The binder covers a patch of a bacterial polymerase beta nucleotidyltransferase domain-containing protein where a polar helix face meets a stretch of proline, leucine and tyrosine, with charged loops alongside. It is a 90-residue minibinder that presents strands and their connecting loops to this surface. Nothing here is measured: every structure and every effect on binding is computed.

Target sequence: MKSGLSKKTLEKINTVFQQHPEIKTVRLFGSRAIGNYRKNSDIDLALTGKLNDQLLNRIYHELDELPLPYLFDVKIYSQISHAGLKKHIKFFGKEIYSKKQSKERRRLAKSLNPIKKRN

Starting binder: HLTLFERIFSQKGRYNPKYGTTSYPAVEVGGFLVKVRLHISKGKIKKVVAGIWDEETDDVIEVEETSNNITEDDIKSVMEEAQEVIDELQ

Backbone model:
Amino acid sequence: MKSGLSKKTLEKINTVFQQHPEIKTVRLFGSRAIGNYRKNSDIDLALTGKLNDQLLNRIYHELDELPLPYLFDVKIYSQISHAGLKKHIKFFGKEIYSKKQSKERRRLAKSLNPIKKRN
Amino acid sequence: HLTLFERIFSQKGRYNPKYGTTSYPAVEVGGFLVKVRLHISKGKIKKVVAGIWDEETDDVIEVEETSNNITEDDIKSVMEEAQEVIDELQ
Repeated sequence: MKSGLSKKTLEKINTVFQQHPEIKTVRLFGSRAIGNYRKNSDIDLALTGKLNDQLLNRIYHELDELPLPYLFDVKIYSQISHAGLKKHIKFFGKEIYSKKQSKERRRLAKSLNPIKKRN
Repeated sequence: HLTLFERIFSQKGRYNPKYGTTSYPAVEVGGFLVKVRLHISKGKIKKVVAGIWDEETDDVIEVEETSNNITEDDIKSVMEEAQEVIDELQ
């Protein structure tokens, strides 16, 4: 994927989604979906599922705590009122997570490498 | 020539009032990205975290300080320590 995000990085991000059964899909959009990103560009995510603002803010918080150098922008797709943005996500968005596909991979995710810390 | 402190804190932080966190866009230092987060509770900064992310390995080292009242000088000290870690890795 030409998002500038490594496979290892996407795996870390997906661990957050796997903990929230209310999430059906996650689509990457914005500069990383188009391919015109900078190294430190935001990770822009549009989520589908049984979601509300409280759950979205918790998902954002959990993503922000990941050991990654990125800021995240998360949106509930069905709540997007701006037609241009909604079309952008639909046509240029890249699916990075699907609840159905990820169930078989949860057993593998239990062996995820621990985050290294140094104080 | 700007210090890591100046580069990070000249940027607009992203504050989340529900969790009391402010996160700053990462800056590039050599082959590393540095992302800084502040944890705020009861109007005081309680924790500063600098994550030093190695672009080649996807490994991270965190340099942090926790207290009842993190001061600007404390934050500068954490930024200087983060820079020292980067210098040692290069």

Each round makes one or more swaps in the reference, the best design so far, which at first is the starting binder.

What do Ala26Lys and Val63Ile do together? The binder's Ala26, in a loop, rests on the target's Pro69 and hydrogen-bonds to Asn40 through its backbone. Val63 has no lasting contact.

Prediction: The design is far less likely to bind, by the model. Lys26 reaches the backbone of the target's Lys39 but sits near its Arg32, while Ile63 stays clear. Repulsion between like charges is a plausible cause.

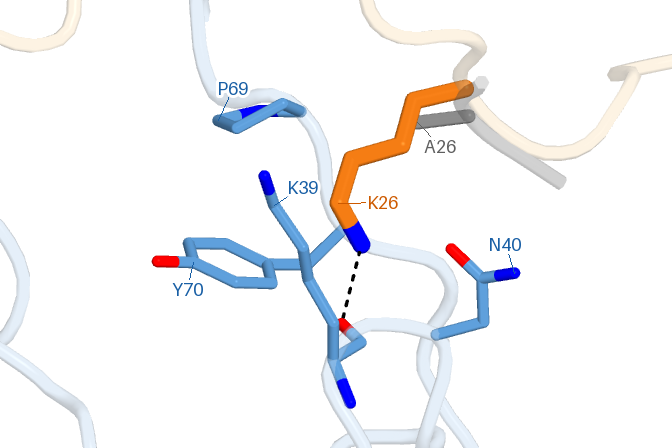
Ala26Lys near the target's Lys39, Asn40, Pro69 and Tyr70, with the old side chain gray, the new one orange and target residues blue. Only one of the repeated predictions is pictured each time, with dashes for its possible hydrogen bonds; a bond that most other predictions lack is treated as absent in the text.

How about Arg37Asn with Asp59Trp? Both lie on binder strands, where Arg37 grazes the target's Asp64 and Glu65 and Asp59 makes no regular contact.

Prediction: The pair is expected to reduce affinity. Asn37 only brushes Asp64, Trp59 finds no partner, and the binder's Asp58 loses its hydrogen bond to the target's Ser6. Removing a positive charge beside two acids may be part of the cost.

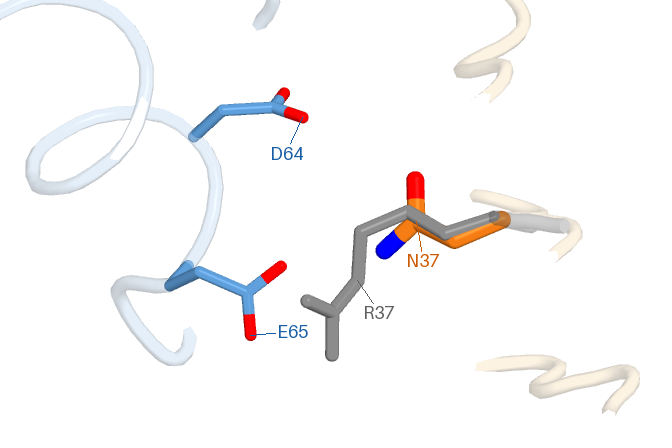
Arg37Asn beside the target's Asp64 and Glu65.

What follows from Lys35Pro and Asp59Val? Unlike Asp59, the binder's Lys35 is busy. From its strand it forms a salt bridge with the target's Asp64, hydrogen-bonds to the backbones of Asp64 and Tyr70, and lies against Pro69 and Tyr70.

Prediction: This variant is predicted to bind much more weakly. The binder shifts, Pro35 keeps only Pro69, and Val59 just skims the target's Asn113. Proline cannot supply lysine's polar bonds and may also distort the strand.

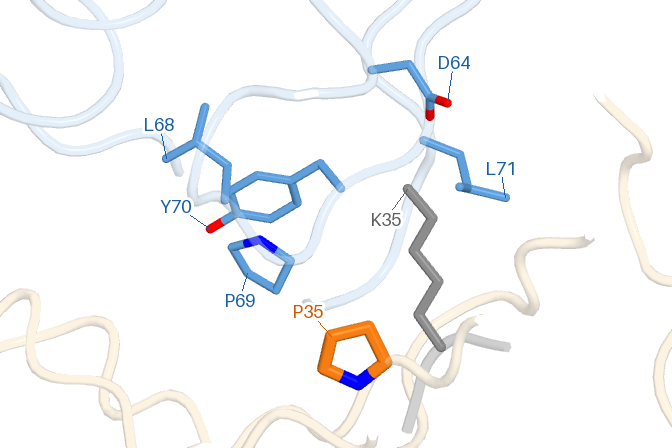
Lys35Pro with the target's Asp64 and Leu68 through Leu71.

And Lys35Asn alone, replacing that same link to the target's Asp64, Pro69 and Tyr70?

Prediction: A large drop in affinity is expected. Asn35 hardly reaches the target's Leu68 and Pro69. This swap isolates the position, and suggests that polarity is not enough without lysine's length and charge.

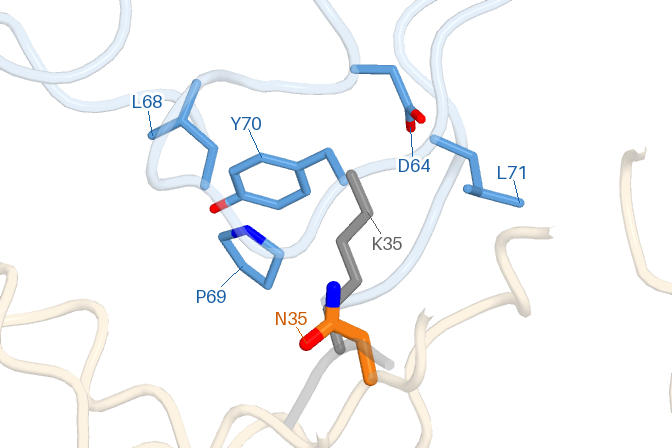
Lys35Asn with the target's Asp64 and Leu68 through Leu71.

What if Ser23Thr, Lys35Glu and Glu62Ala arrive together? The binder's Ser23, on a strand, joins Lys35 in hydrogen-bonding to the target's Asp64. Glu62 has no regular partner.

Prediction: Binding is less likely, by the model, and the binder docks differently. Glu35 bonds to the target's Asn40, Thr23 grazes it, and Ala62 meets Leu68 and Pro69. An acid at 35 probably cannot stay beside Asp64, though the three effects are entangled.

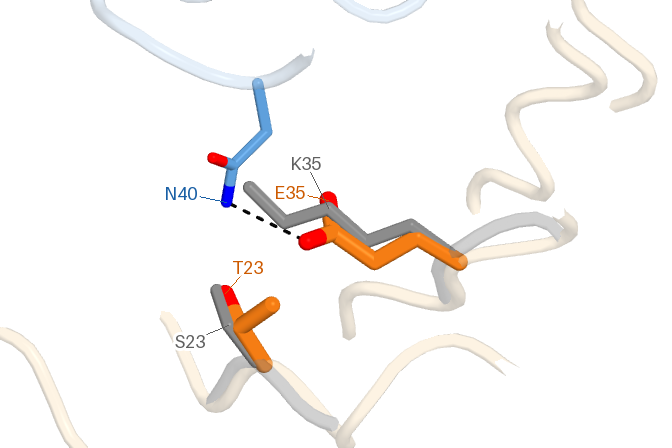
Lys35Glu and Ser23Thr near the target's Asn40, with the old binder laid onto the new pose.

Does Thr22Ser matter? This strand position of the binder makes no consistent contact with the target.

Prediction: Affinity is expected to stay about the same. Ser22 is equally uninvolved, and the reference is unchanged.

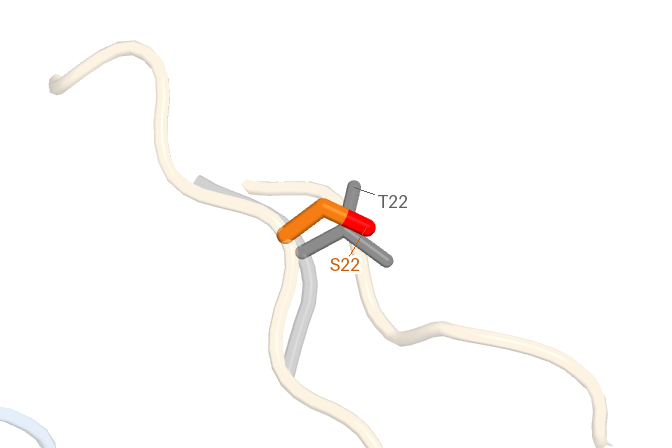
Thr22Ser, with no target residue close enough to draw.

What comes of Phe32Tyr and His39Tyr? Both share Lys35's strand in the binder, and neither holds a contact with the target.

Prediction: The design is predicted to bind more tightly and becomes the reference. Tyr39 lies against the target's Glu65 and hydrogen-bonds to it, while Tyr32 stays unengaged. The binder's Leu33 and Arg37 also settle against the target's Lys39 and Asp64, respectively. Tyrosine's longer reach at 39 is the likelier explanation, though neither swap is tried alone.

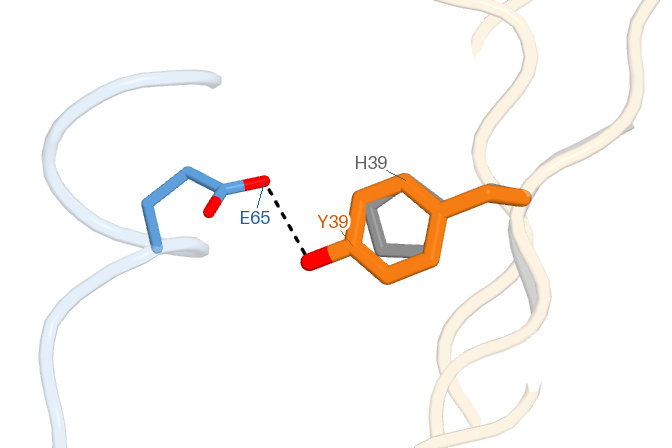
His39Tyr beside the target's Glu65.

What about Arg14Glu with Ser23Ala? In the reference, Arg14 on the first strand pairs with the target's Asp42 and leans on Leu71, while Ser23 bonds to Asp64.

Prediction: The model makes binding far less likely. Glu14 only brushes the target's Tyr60, and Ala23 skims Asp64 and Leu71. Both swaps remove a partner for a target acid, so either could be responsible.

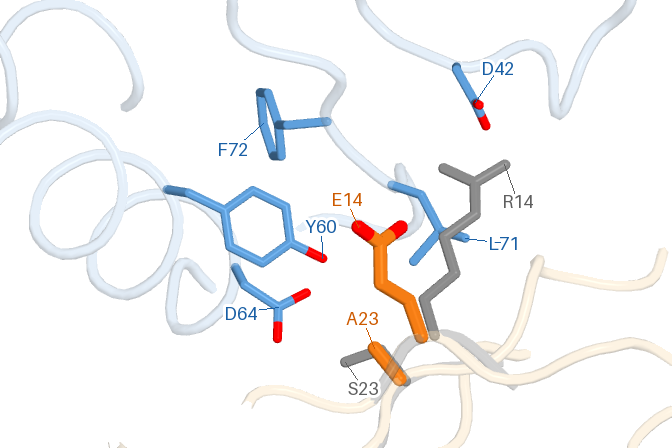
Arg14Glu and Ser23Ala among the target's Asp42, Tyr60, Asp64, Leu71 and Phe72.

What does Thr71Asp do, in a binder loop with no hold on the target?

Prediction: The design is predicted to bind about as well as the reference, which stays. Asp71 makes no contact either.

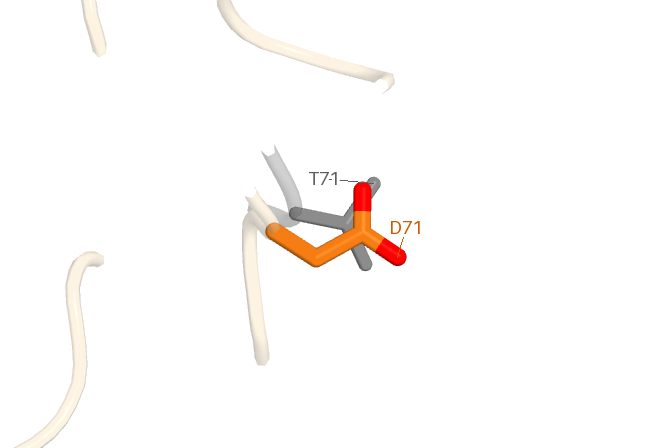
Thr71Asp, with no target residue within drawing range.

How do Tyr19Phe and Trp53Met fare? The binder's loop residue Tyr19 lies along the target's Arg58 and His61, and its strand residue Trp53 covers Pro69.

Prediction: Together they are expected to reduce affinity. Phe19 keeps its neighbors and adds the target's Asn57, while Met53 touches Pro69 and Tyr70. The contacts do not explain the decline, although a flat aromatic ring often suits proline better than a flexible chain does.

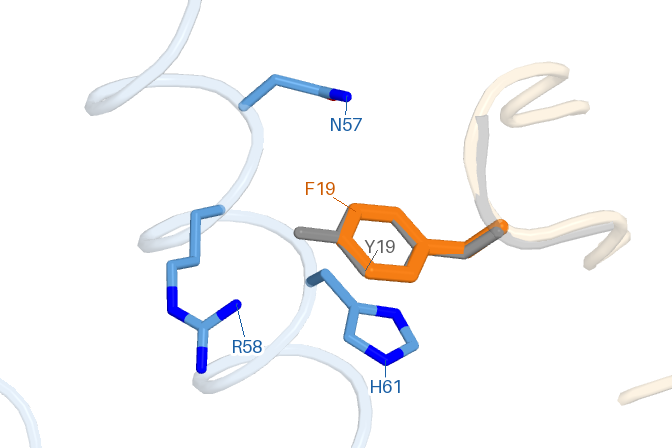
Tyr19Phe against the target's Asn57, Arg58 and His61.

What happens with Glu55Phe? The binder's Glu55 forms a salt bridge from its loop to the target's Lys39.

Prediction: Much weaker binding is predicted. Phe55 still rests against Lys39, but the binder's Asn16 and Ser23 lose their hydrogen bonds to the target's Asn57 and Asp64. A bulky ring with no polar group seems to unsettle the wider fit.

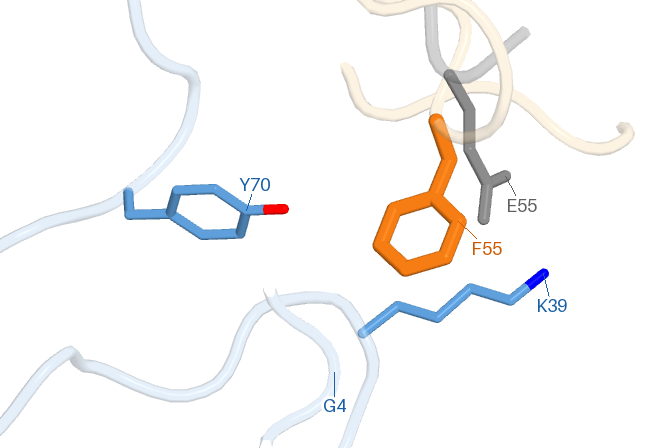
Glu55Phe near the target's Gly4, Lys39 and Tyr70.

Where do Arg14Met and Tyr19Arg lead? Arg14 holds the target's Asp42 and Leu71, and Tyr19 covers its Arg58 and His61.

Prediction: The pair is expected to reduce affinity sharply. Met14 makes only glancing contacts. Arg19 gains a salt bridge to the target's Asp64, but the binder's Ser23 and Asn16 lose their hydrogen bonds. A new charge pair apparently cannot offset the disruption around it.

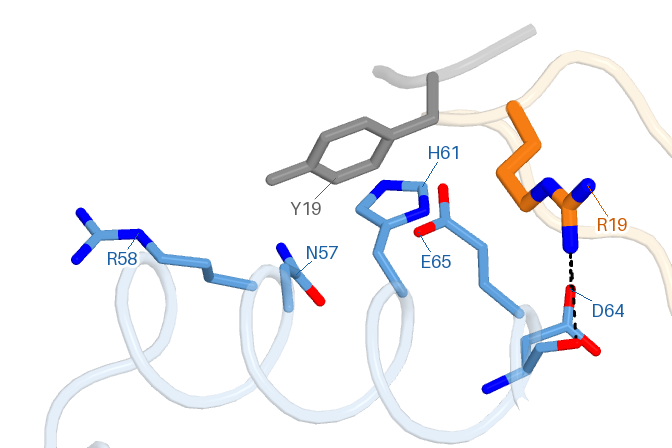
Tyr19Arg with the target's Asn57, Arg58, His61, Asp64 and Glu65.

What does Ala26Ser change? Ala26 still touches the target's Pro69 and makes its backbone bond to Asn40.

Prediction: This swap is expected to enhance affinity, and it enters the reference. Ser26 keeps both contacts and adds a hydrogen bond to Pro69's backbone. A small, neutral hydroxyl seems to suit a spot where lysine brings bulk and positive charge.

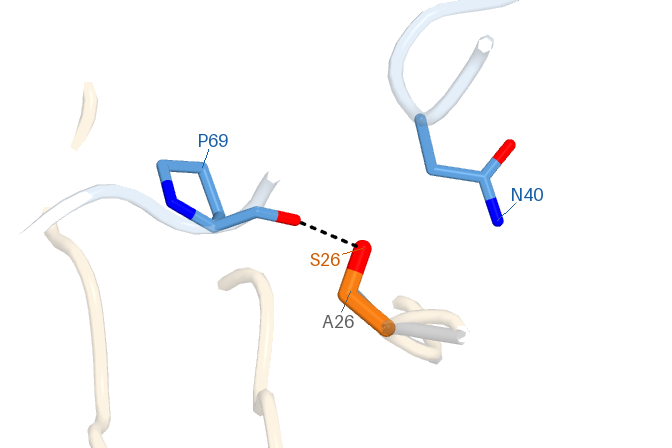
Ala26Ser beside the target's Asn40 and Pro69.

How does Lys18Gly play out? The binder's Lys18, in a loop, only skims the target's Gln54 and Asn57.

Prediction: Binding is about as likely as before, by the model, so the reference stands. Gly18 remains near Asn57, and the lysine probably contributes little.

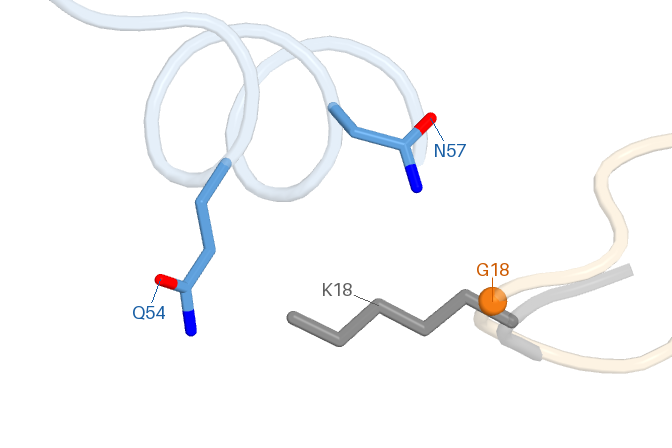
Lys18Gly near the target's Gln54 and Asn57.

What about Lys18Glu, Thr21Lys and Asp58Glu at once? Lys18 grazes the target's Gln54 and Asn57, and strand residue Thr21 its His61, Asp64 and Glu65. On another binder strand, Asp58 now engages the target's Ser6, Lys8, Thr9 and Lys12.

Prediction: The trio is predicted to bind more tightly and becomes the reference. Glu18 hydrogen-bonds to the target's Asn57. Lys21 bonds to His61 and forms salt bridges with Asp64 and Glu65. Glu58 gives up Thr9 but keeps the rest. Positive charge reaching the acidic helix face is an appealing explanation, but no swap can claim the gain alone.

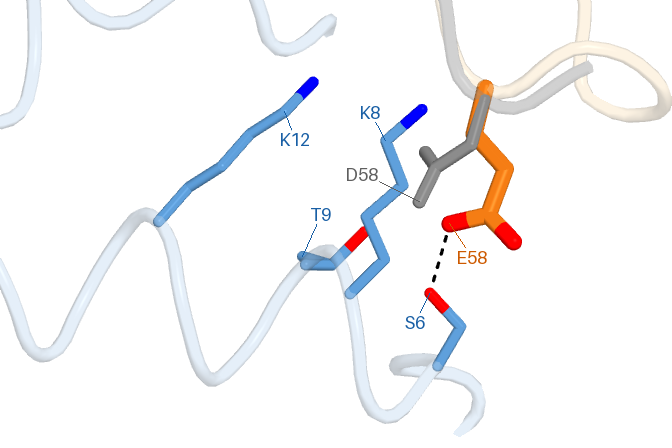
Asp58Glu with the target's Ser6, Lys8, Thr9 and Lys12.

What results from Lys21Asp and Arg37Pro? Lys21 has the contacts just described, and Arg37 now pairs with the target's Glu65 and bonds to Asp64's backbone.

Prediction: The design is much less likely to bind, by the model. Asp21 keeps only the target's His61, Pro37 loses touch, and the binder's Lys35 drops its bond to Asp64's backbone. Lost charge pairing and a proline within a strand could both contribute.

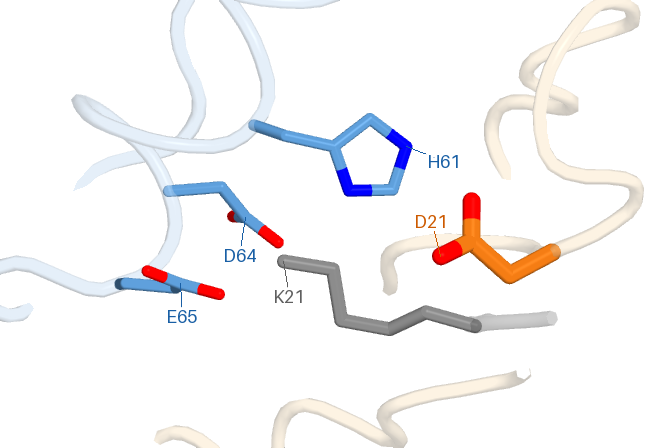
Lys21Asp facing the target's His61, Asp64 and Glu65.

What do Glu28Asp and Glu55Gln bring? These binder acids, on a strand and a loop, both form salt bridges with the target's Lys39.

Prediction: Little change in affinity is expected, and the reference stays. Asp28 keeps its salt bridge, while Gln55 hydrogen-bonds to Lys39. Set beside Glu55Phe, this suggests position 55 can do without its charge if it remains polar.

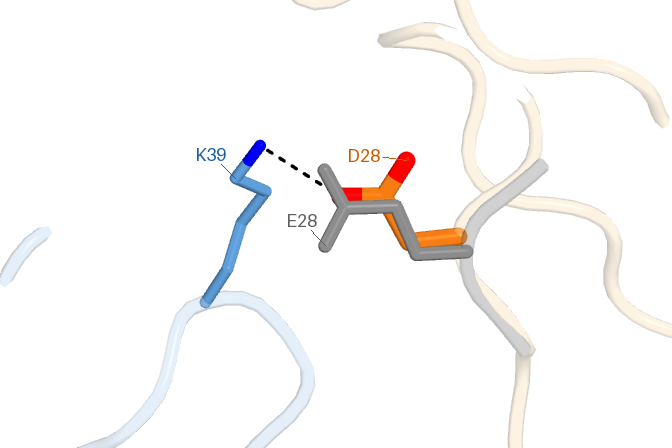
Glu28Asp beside the target's Lys39.

The best design overall carries Lys18Glu, Thr21Lys, Ala26Ser, Phe32Tyr, His39Tyr and Asp58Glu. It is predicted to bind much more tightly than the starting binder, with a confidently modelled interface.

Final binder: HLTLFERIFSQKGRYNPEYGKTSYPSVEVGGYLVKVRLYISKGKIKKVVAGIWDEETEDVIEVEETSNNITEDDIKSVMEEAQEVIDELQ

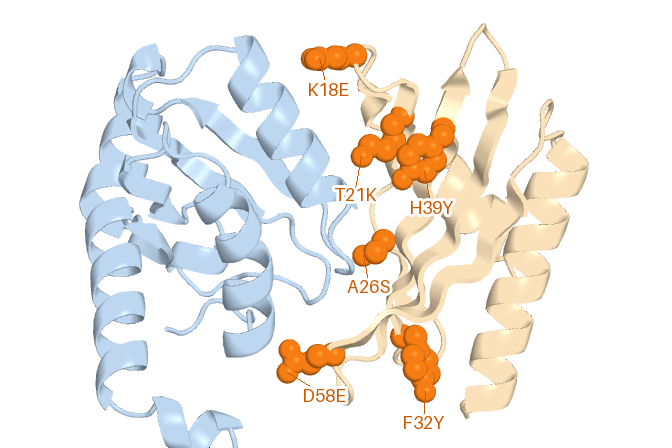
The final complex, with the target pale blue, the binder pale orange and side chains that differ from the start as orange spheres.

So what does this target want? The predictions favor long, positive side chains facing its Asp64 and Glu65. The evidence is clearest for the binder's Lys35, with Lys21 and Arg37 supported by combined swaps and Ser23 and Tyr39 adding hydrogen bonds. They also favor keeping Arg14 opposite the target's Asp42, and acidic or polar residues at binder positions 28 and 55 around its Lys39.

Beside the target's Pro69, the favored binder has a small serine at 26 and a tryptophan at 53, while its Tyr19 covers the target's Arg58 and His61. The predictions argue against shortening or reversing the positive side chains, prolines in the contacting strand, a lysine at 26 and a bulky hydrophobe at 55.